User: How does a small helical binder get a grip on a surface that mixes oily side chains with charged ones? The target is the transcriptional regulatory protein DegU, from Firmicutes bacterium ADurb.BinA052.

Target sequence: MSRTRVIIADDRREVRSGLRAVLEEEQARFVIIEAADLRQLMSQLQHLCVDLVLLDWELGPISGRDILAMLKGVCPSTRVVALSARPEARSSALASGATAFVLKADCVEAVLTAVRSAMGSRGDDQWKEGMR

Starting minibinder: QEEKIENMTEEEKKEYKELKKEAIELLREMFEFFKKGAGKNKKLNRKKLRLGIDLVDLLSKPNSVKVKKEELEAIKEKIKQ

Structure prediction before any mutation:
Amino acid sequence: MSRTRVIIADDRREVRSGLRAVLEEEQARFVIIEAADLRQLMSQLQHLCVDLVLLDWELGPISGRDILAMLKGVCPSTRVVALSARPEARSSALASGATAFVLKADCVEAVLTAVRSAMGSRGDDQWKEGMR
Amino acid sequence: QEEKIENMTEEEKKEYKELKKEAIELLREMFEFFKKGAGKNKKLNRKKLRLGIDLVDLLSKPNSVKVKKEELEAIKEKIKQ
Repeated sequence: MSRTRVIIADDRREVRSGLRAVLEEEQARFVIIEAADLRQLMSQLQHLCVDLVLLDWELGPISGRDILAMLKGVCPSTRVVALSARPEARSSALASGATAFVLKADCVEAVLTAVRSAMGSRGDDQWKEGMR
Repeated sequence: QEEKIENMTEEEKKEYKELKKEAIELLREMFEFFKKGAGKNKKLNRKKLRLGIDLVDLLSKPNSVKVKKEELEAIKEKIKQ
């Protein structure tokens, strides 16, 4: 069973822990890496591109748009789900090339739906077939 | 760390603010490089990513403003290469 490598990039431990718990509900389908800041995110990308990044749109110190541009440049096949506490960030994140957008206040199913949608463009039949 | 920053004089705080602004602008310019040259030269992409990490480290390390200025100039020189 092939596992999906995911980076959770958010500066708040509570958010990273919550997102990890959500992903772990998928029966060990994910190899989860945490990045607390831009430096840790960039360090991970020096070693290996991952399949998915859950990106805090306000991670800083530069804009989420610029971070997403870096991700696409270094790792073109990596999918990005943008997360924000600000609903107005949705249009900017999607226009910048994020595969999906999630409000941080949204429930667990919204996060999982966004992750499934982002991963579906890579082999949706395989994903759904494993859940049968 | 943050304690070191809090102990700075008002002049040092001002210098740090300007240094931070310059470092962030340089980091953004390097990420524009990724947009323009993505995927063409993997060795150059890695070098630029390393220099980006150095810039972020400069902002976070508990070093004096003088040391940070010296580090910034060294990074700027490597970017030219």

Model: It has to cover the nonpolar patches without crowding them or stranding a charge away from water. All structures and binding outcomes here are computational predictions, not experimental measurements.

User: The first step is F to A at position 31, in the binder's second helix. What happens?

Model: The starting design has no reliable docked arrangement, so F31 has no contacts to describe. The swap is predicted to strengthen binding greatly, and the variant becomes the current lead. A31 rests against the target's D66 and M70, suggesting that a methyl group fits where a ring keeps the helix away.

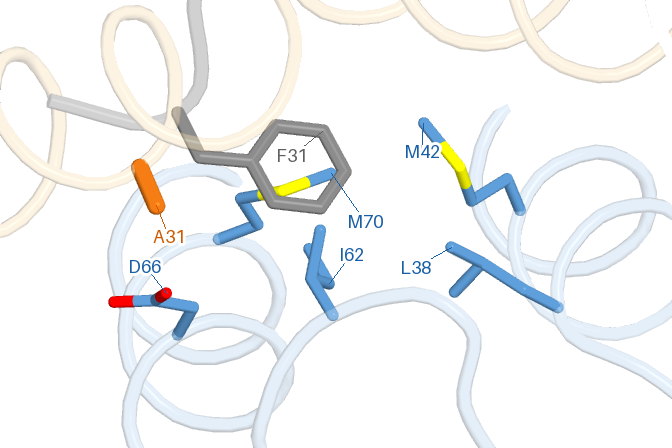
F to A at position 31 near target L38, M42, I62, D66 and M70, with the old side chain gray, the new one orange and target residues blue. These views use one predicted model apiece and draw its polar contacts as dashes; the text goes by what most predictions agree on, which may be fewer bonds.

User: What about A to Y at position 31?

Model: This replaces the methyl lying against target D66 and M70. Predicted binding weakens sharply, so A31 stays. The binder no longer docks convincingly, probably because tyrosine, like phenylalanine, is too bulky here.

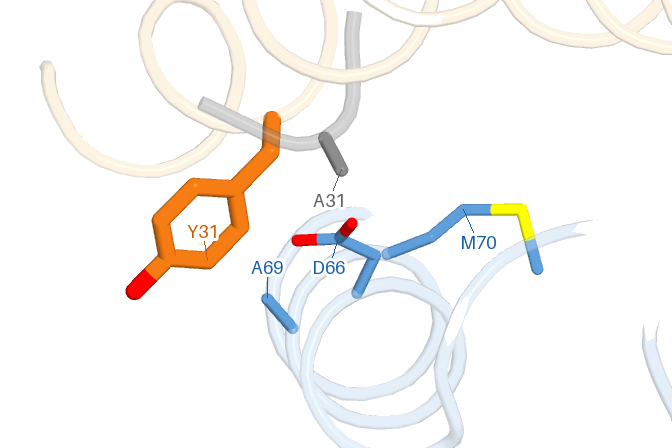
A to Y at position 31, with target D66, A69 and M70.

User: And A to E at position 31, K to D at 35, L to S at 49 and G to W at 52, together?

Model: On the target, A31 meets D66 and M70, while K35 pairs with D66, touches A69 and lies near R65. L49 nestles among M42, L45, Q46 and V74, and G52 grazes M42. The set is predicted to weaken binding greatly and is dropped. No dependable complex emerges. Acids near target D66, lost hydrophobic contact and added bulk could each contribute.

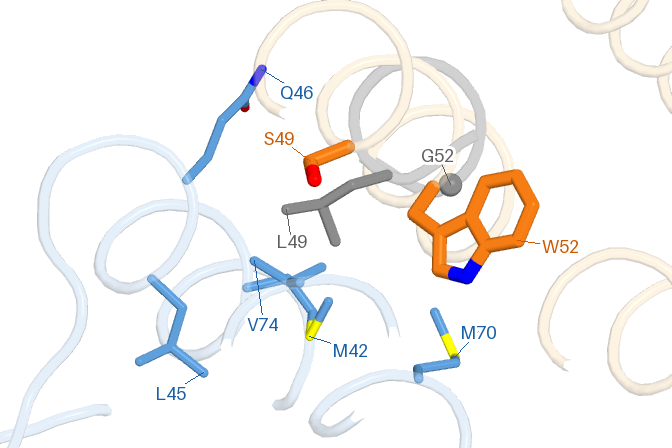
L to S at position 49 and G to W at 52, with target M42, L45, Q46, M70 and V74.

User: What does F to K at position 34 do?

Model: F34 covers the target's M70, G73 and V74. Modelled binding becomes much weaker, so phenylalanine remains. The variant has no reliable placement, likely because lysine brings a charge to a nonpolar patch suited to a flat ring.

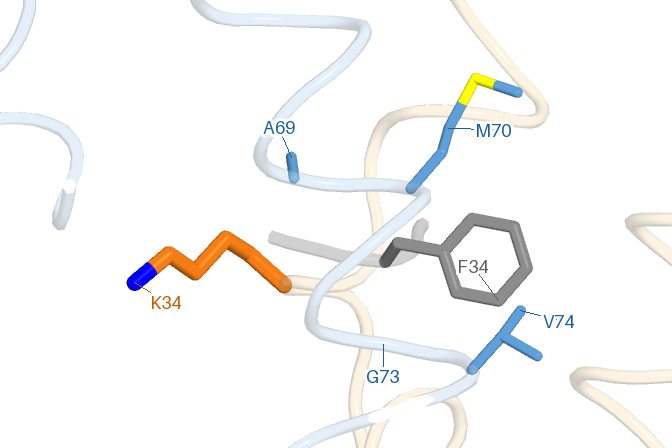
F to K at position 34, overlaid on the earlier pose, with target A69, M70, G73 and V74.

User: How about K to R at position 35?

Model: K35 forms a salt bridge with target D66 and touches A69, close to the like-charged R65. Arginine is predicted to strengthen binding and joins the current lead. It keeps those relationships, while binder E32 no longer sits close to target D66. Easing that repulsion may help, as may arginine's broader hydrogen-bonding group.

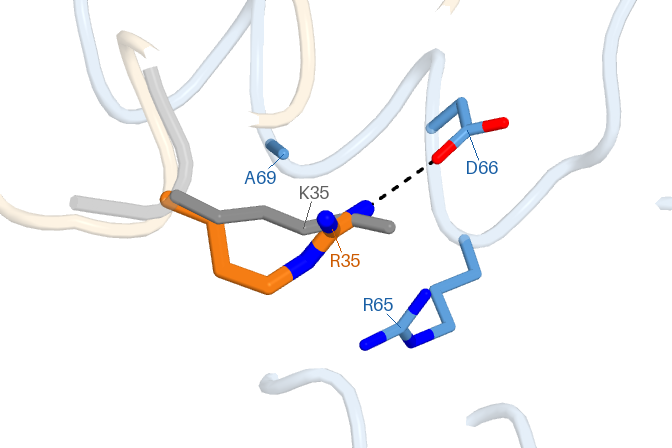
K to R at position 35, with target R65, D66 and A69.

User: And I to A at position 24?

Model: I24 only brushes the target's I62. The swap is predicted to weaken binding, so isoleucine stays. Alanine brushes the same residue, leaving the loss unexplained by contacts.

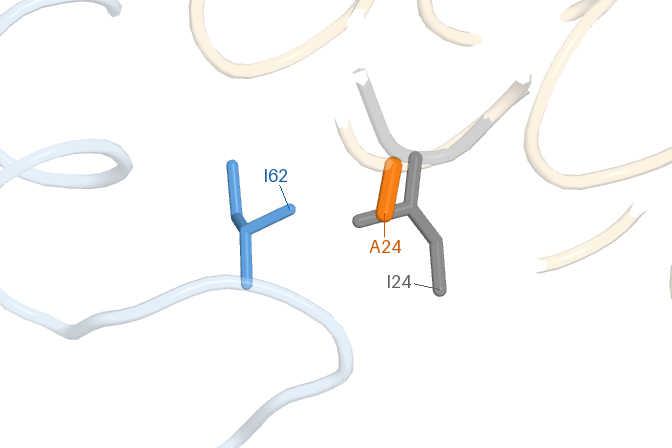
I to A at position 24, with target I62.

User: What about L to A at position 59, in the third helix?

Model: L59 has no consistent contact with the target. Predicted binding is essentially unchanged, and the current lead keeps leucine. Alanine makes no lasting contact either, so there seems little to lose.

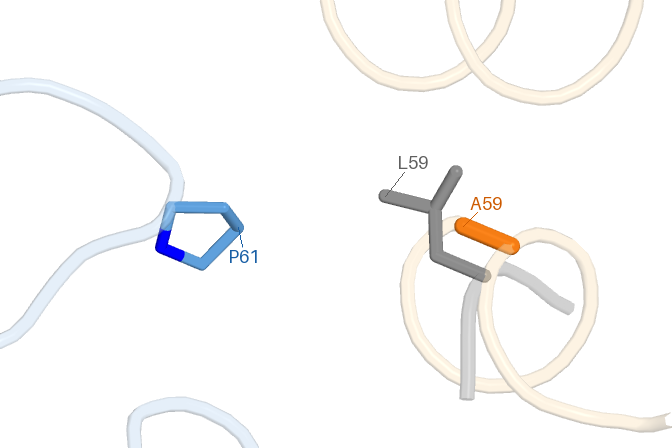
L to A at position 59, with target P61.

User: How does R to Y at position 28 fare?

Model: R28, in the second helix, lightly touches target I62 and D66. Computed binding weakens, and tyrosine is set aside. Its ring leans on D66, but removing a positive charge near that acid may cost more than the contact returns.

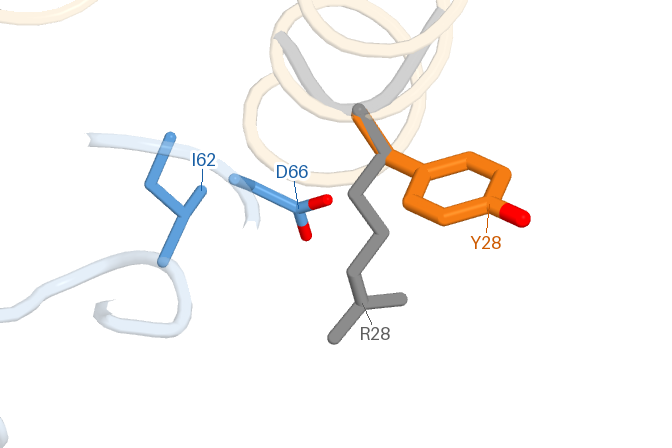
R to Y at position 28, with target I62 and D66.

User: And R to K at position 28?

Model: Starting from the same light contacts with target I62 and D66, predicted binding holds about level, and R28 stays. Lysine skims both residues too, consistent with charge mattering more than exact shape.

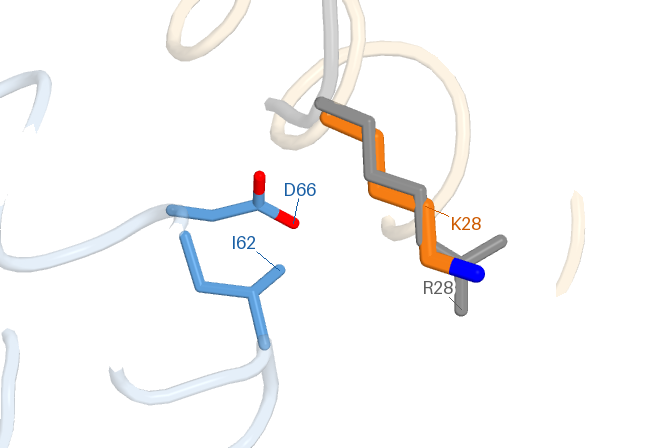
R to K at position 28, with target I62 and D66.

User: What happens with R to W at position 46?

Model: The binder's R46, in the third helix, makes a backbone hydrogen bond to the target's Q46. Tryptophan is predicted to weaken binding and is not kept. It lies against target L45 and Q46, but the hydrogen bond disappears, and the ring apparently fails to compensate.

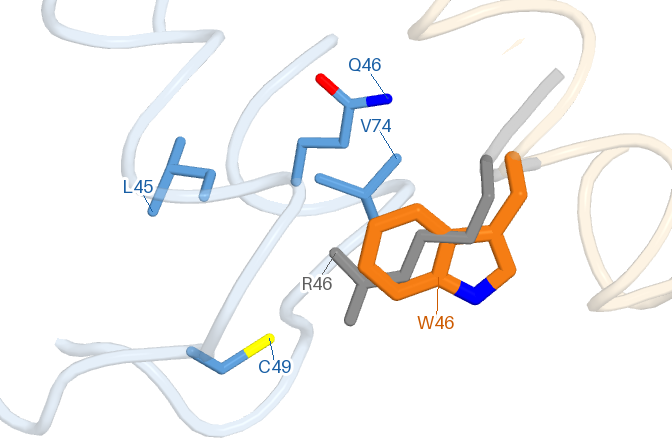
R to W at position 46, with target L45, Q46, C49 and V74.

User: What about G to L at position 52?

Model: G52, on the same helix, just reaches target M42. The prediction is far weaker binding, so glycine stays. Leucine presses against target M70 and may wedge the surfaces apart where glycine lets them approach.

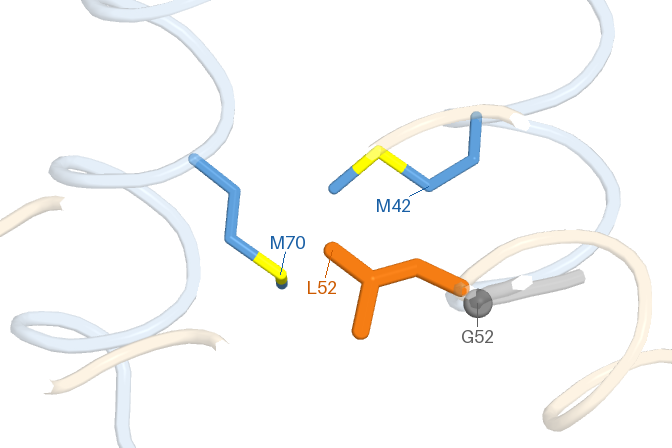
G to L at position 52, with target M42 and M70.

User: Take K to M at position 20, R to K at 50, S to Q at 60 and N to M at 63 together. What then?

Model: R50 grazes target Q46, while K20, S60 and the loop residue N63 have no regular target partners. The combination is predicted to strengthen binding and becomes the current lead. Q60, on the third helix, now hydrogen bonds to target D37. K50 still grazes Q46, neither methionine engages the target, and binder I53 loses its contact with Q46. Glutamine's longer reach is a plausible explanation, but no single swap can be credited.

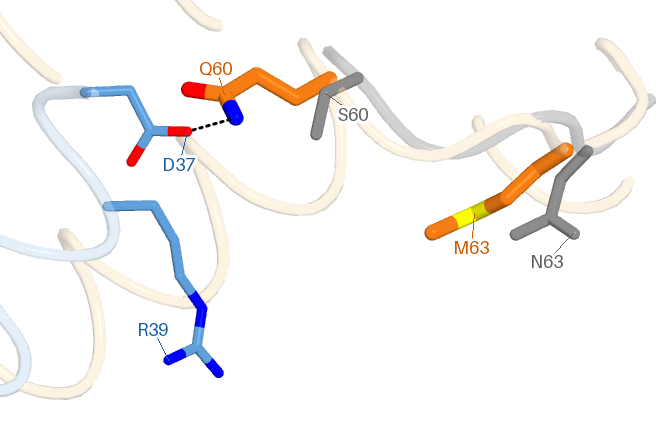
S to Q at position 60 and N to M at 63, with target D37 and R39.

User: And K to V at position 50?

Model: K50 has only that glancing contact with target Q46. Modelled binding hardly moves, and lysine stays. Valine touches Q46 just as lightly. Binder I53 regains Q46, while binder I24 loses a contact with target P61 and binder R46 loses its backbone hydrogen bond to Q46. These shifts may offset one another.

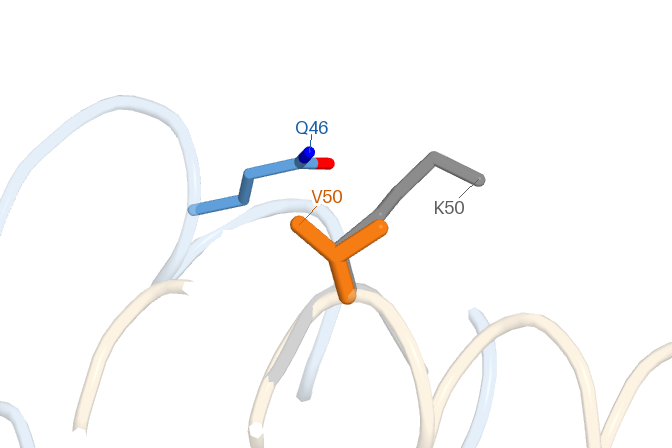
K to V at position 50, with target Q46.

User: What does R to K at position 35 do in this background?

Model: R35 now lies against target R65 and A69 and forms a salt bridge with D66. Lysine is predicted to weaken binding, so arginine remains. K35 keeps only A69, and binder E32 again approaches target D66. Binder I53 gains target Q46, and I24 loses P61. Both comparisons suggest that arginine suits this charged cluster better.

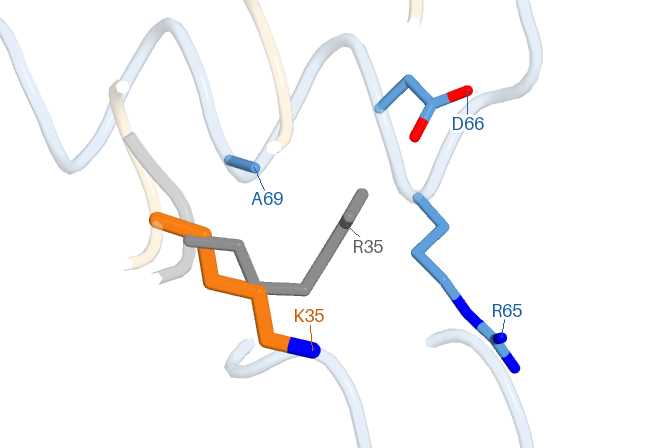
R to K at position 35, with target R65, D66 and A69.

User: How about L to P at position 27, A to N at 31, R to A at 46 and L to V at 59?

Model: L27 rests on target I62, A31 meets D66 and M70, and L59 skims P61. Binder R46 makes backbone hydrogen bonds with target L45 and Q46 and touches V74. Predicted binding weakens drastically, and none of these swaps is kept. The docking becomes unreliable. Proline could disrupt the second helix, asparagine could crowd position 31, and alanine removes arginine's reach, but their effects cannot be separated.

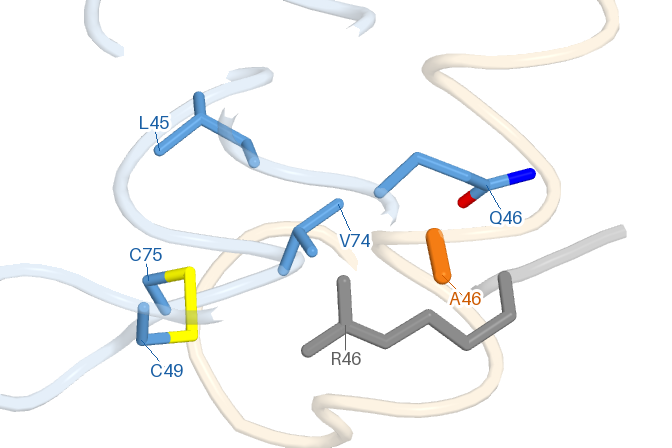
R to A at position 46, overlaid on the earlier pose, with target L45, Q46, C49, V74 and C75.

User: And A to S at position 31?

Model: A31 sits against target D66 and M70. Serine is predicted to weaken binding, so alanine stays. S31 keeps both contacts and adds a hydrogen bond to the D66 backbone, while binder I24 loses target P61. Burying a hydroxyl may cost more than that bond repays. The spot seems to prefer something both small and nonpolar.

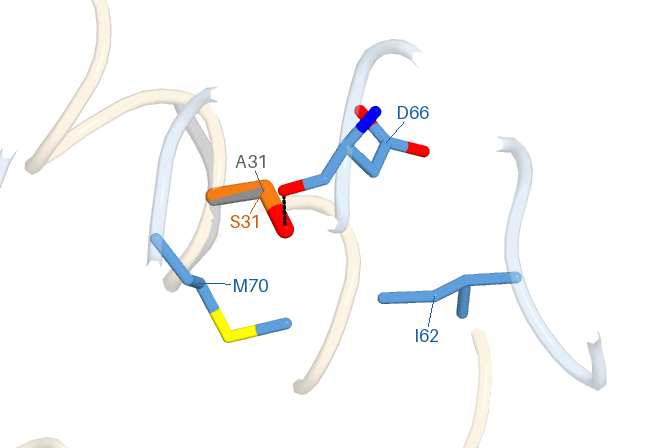
A to S at position 31, with target I62, D66 and M70.

User: What about V to L at position 56?

Model: V56, in the third helix, touches target L38 and R39. Computed binding strengthens, and leucine enters the current lead. It keeps those neighbors and also reaches target M42 and P61. Binder I53 regains target Q46, though I24 loses P61. The longer side chain probably fills this hydrophobic hollow better, and leucine generally suits helices better than valine.

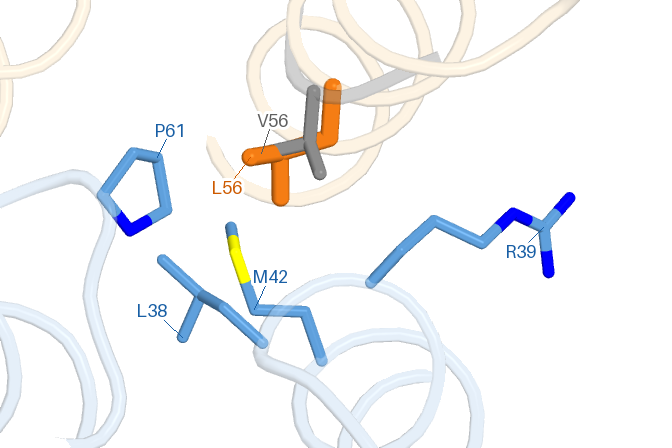
V to L at position 56, with target L38, R39, M42 and P61.

User: And L to I at position 59?

Model: L59 makes only a faint contact with target P61. Predicted binding is about the same, so leucine stays. Isoleucine has no persistent target contact, which, as with alanine, suggests a peripheral position.

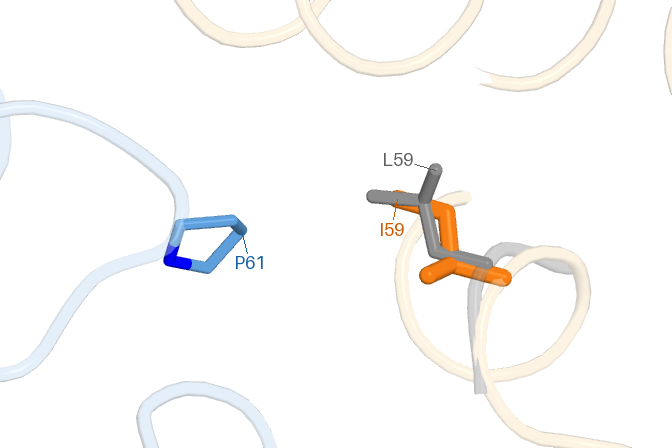
L to I at position 59, with target P61.

User: Which design comes out best overall?

Model: The one carrying A31, R35, L56 and the jointly introduced M20, K50, Q60 and M63. It is predicted to bind far more strongly than the start, with a confidently modelled interface.

Final sequence: QEEKIENMTEEEKKEYKELMKEAIELLREMAEFFRKGAGKNKKLNRKKLKLGIDLLDLLQKPMSVKVKKEELEAIKEKIKQ

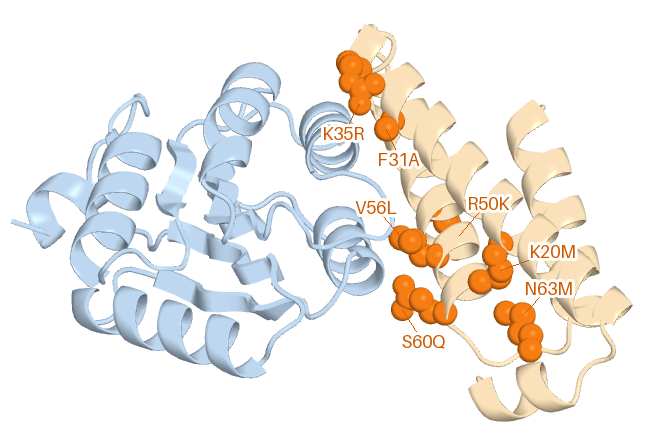
The final complex, with the target pale blue, the binder pale orange and side chains that differ from the start as orange spheres.

User: So what does this target want from a binder?

Model: The predictions favor two helices fitting closely over its nonpolar surface. On the binder's second helix, they favor alanine at 31 against target D66 and M70, phenylalanine at 34 over M70, G73 and V74, and arginine at 35 paired with D66. Isoleucine at 24 and a positive charge at 28 also appear useful.

On the third helix, they favor arginine at 46 for hydrogen bonding, glycine at 52 for clearance, and leucine at 56 against target L38, R39, M42 and P61. Binder L27, L49 and I53 add hydrophobic contact, while N45, D57 and Q60 make polar links to target G73, R39 and D37 respectively, though none of these is tested alone. Positions 50 and 59 tolerate the substitutions tried.

The predictions disfavor bulk at 31 or 52, a hydroxyl at 31, lysine at 34, and aromatic rings replacing the arginines at 28 and 46. An added contact seems to help only when the side chain's size and polarity suit its surroundings.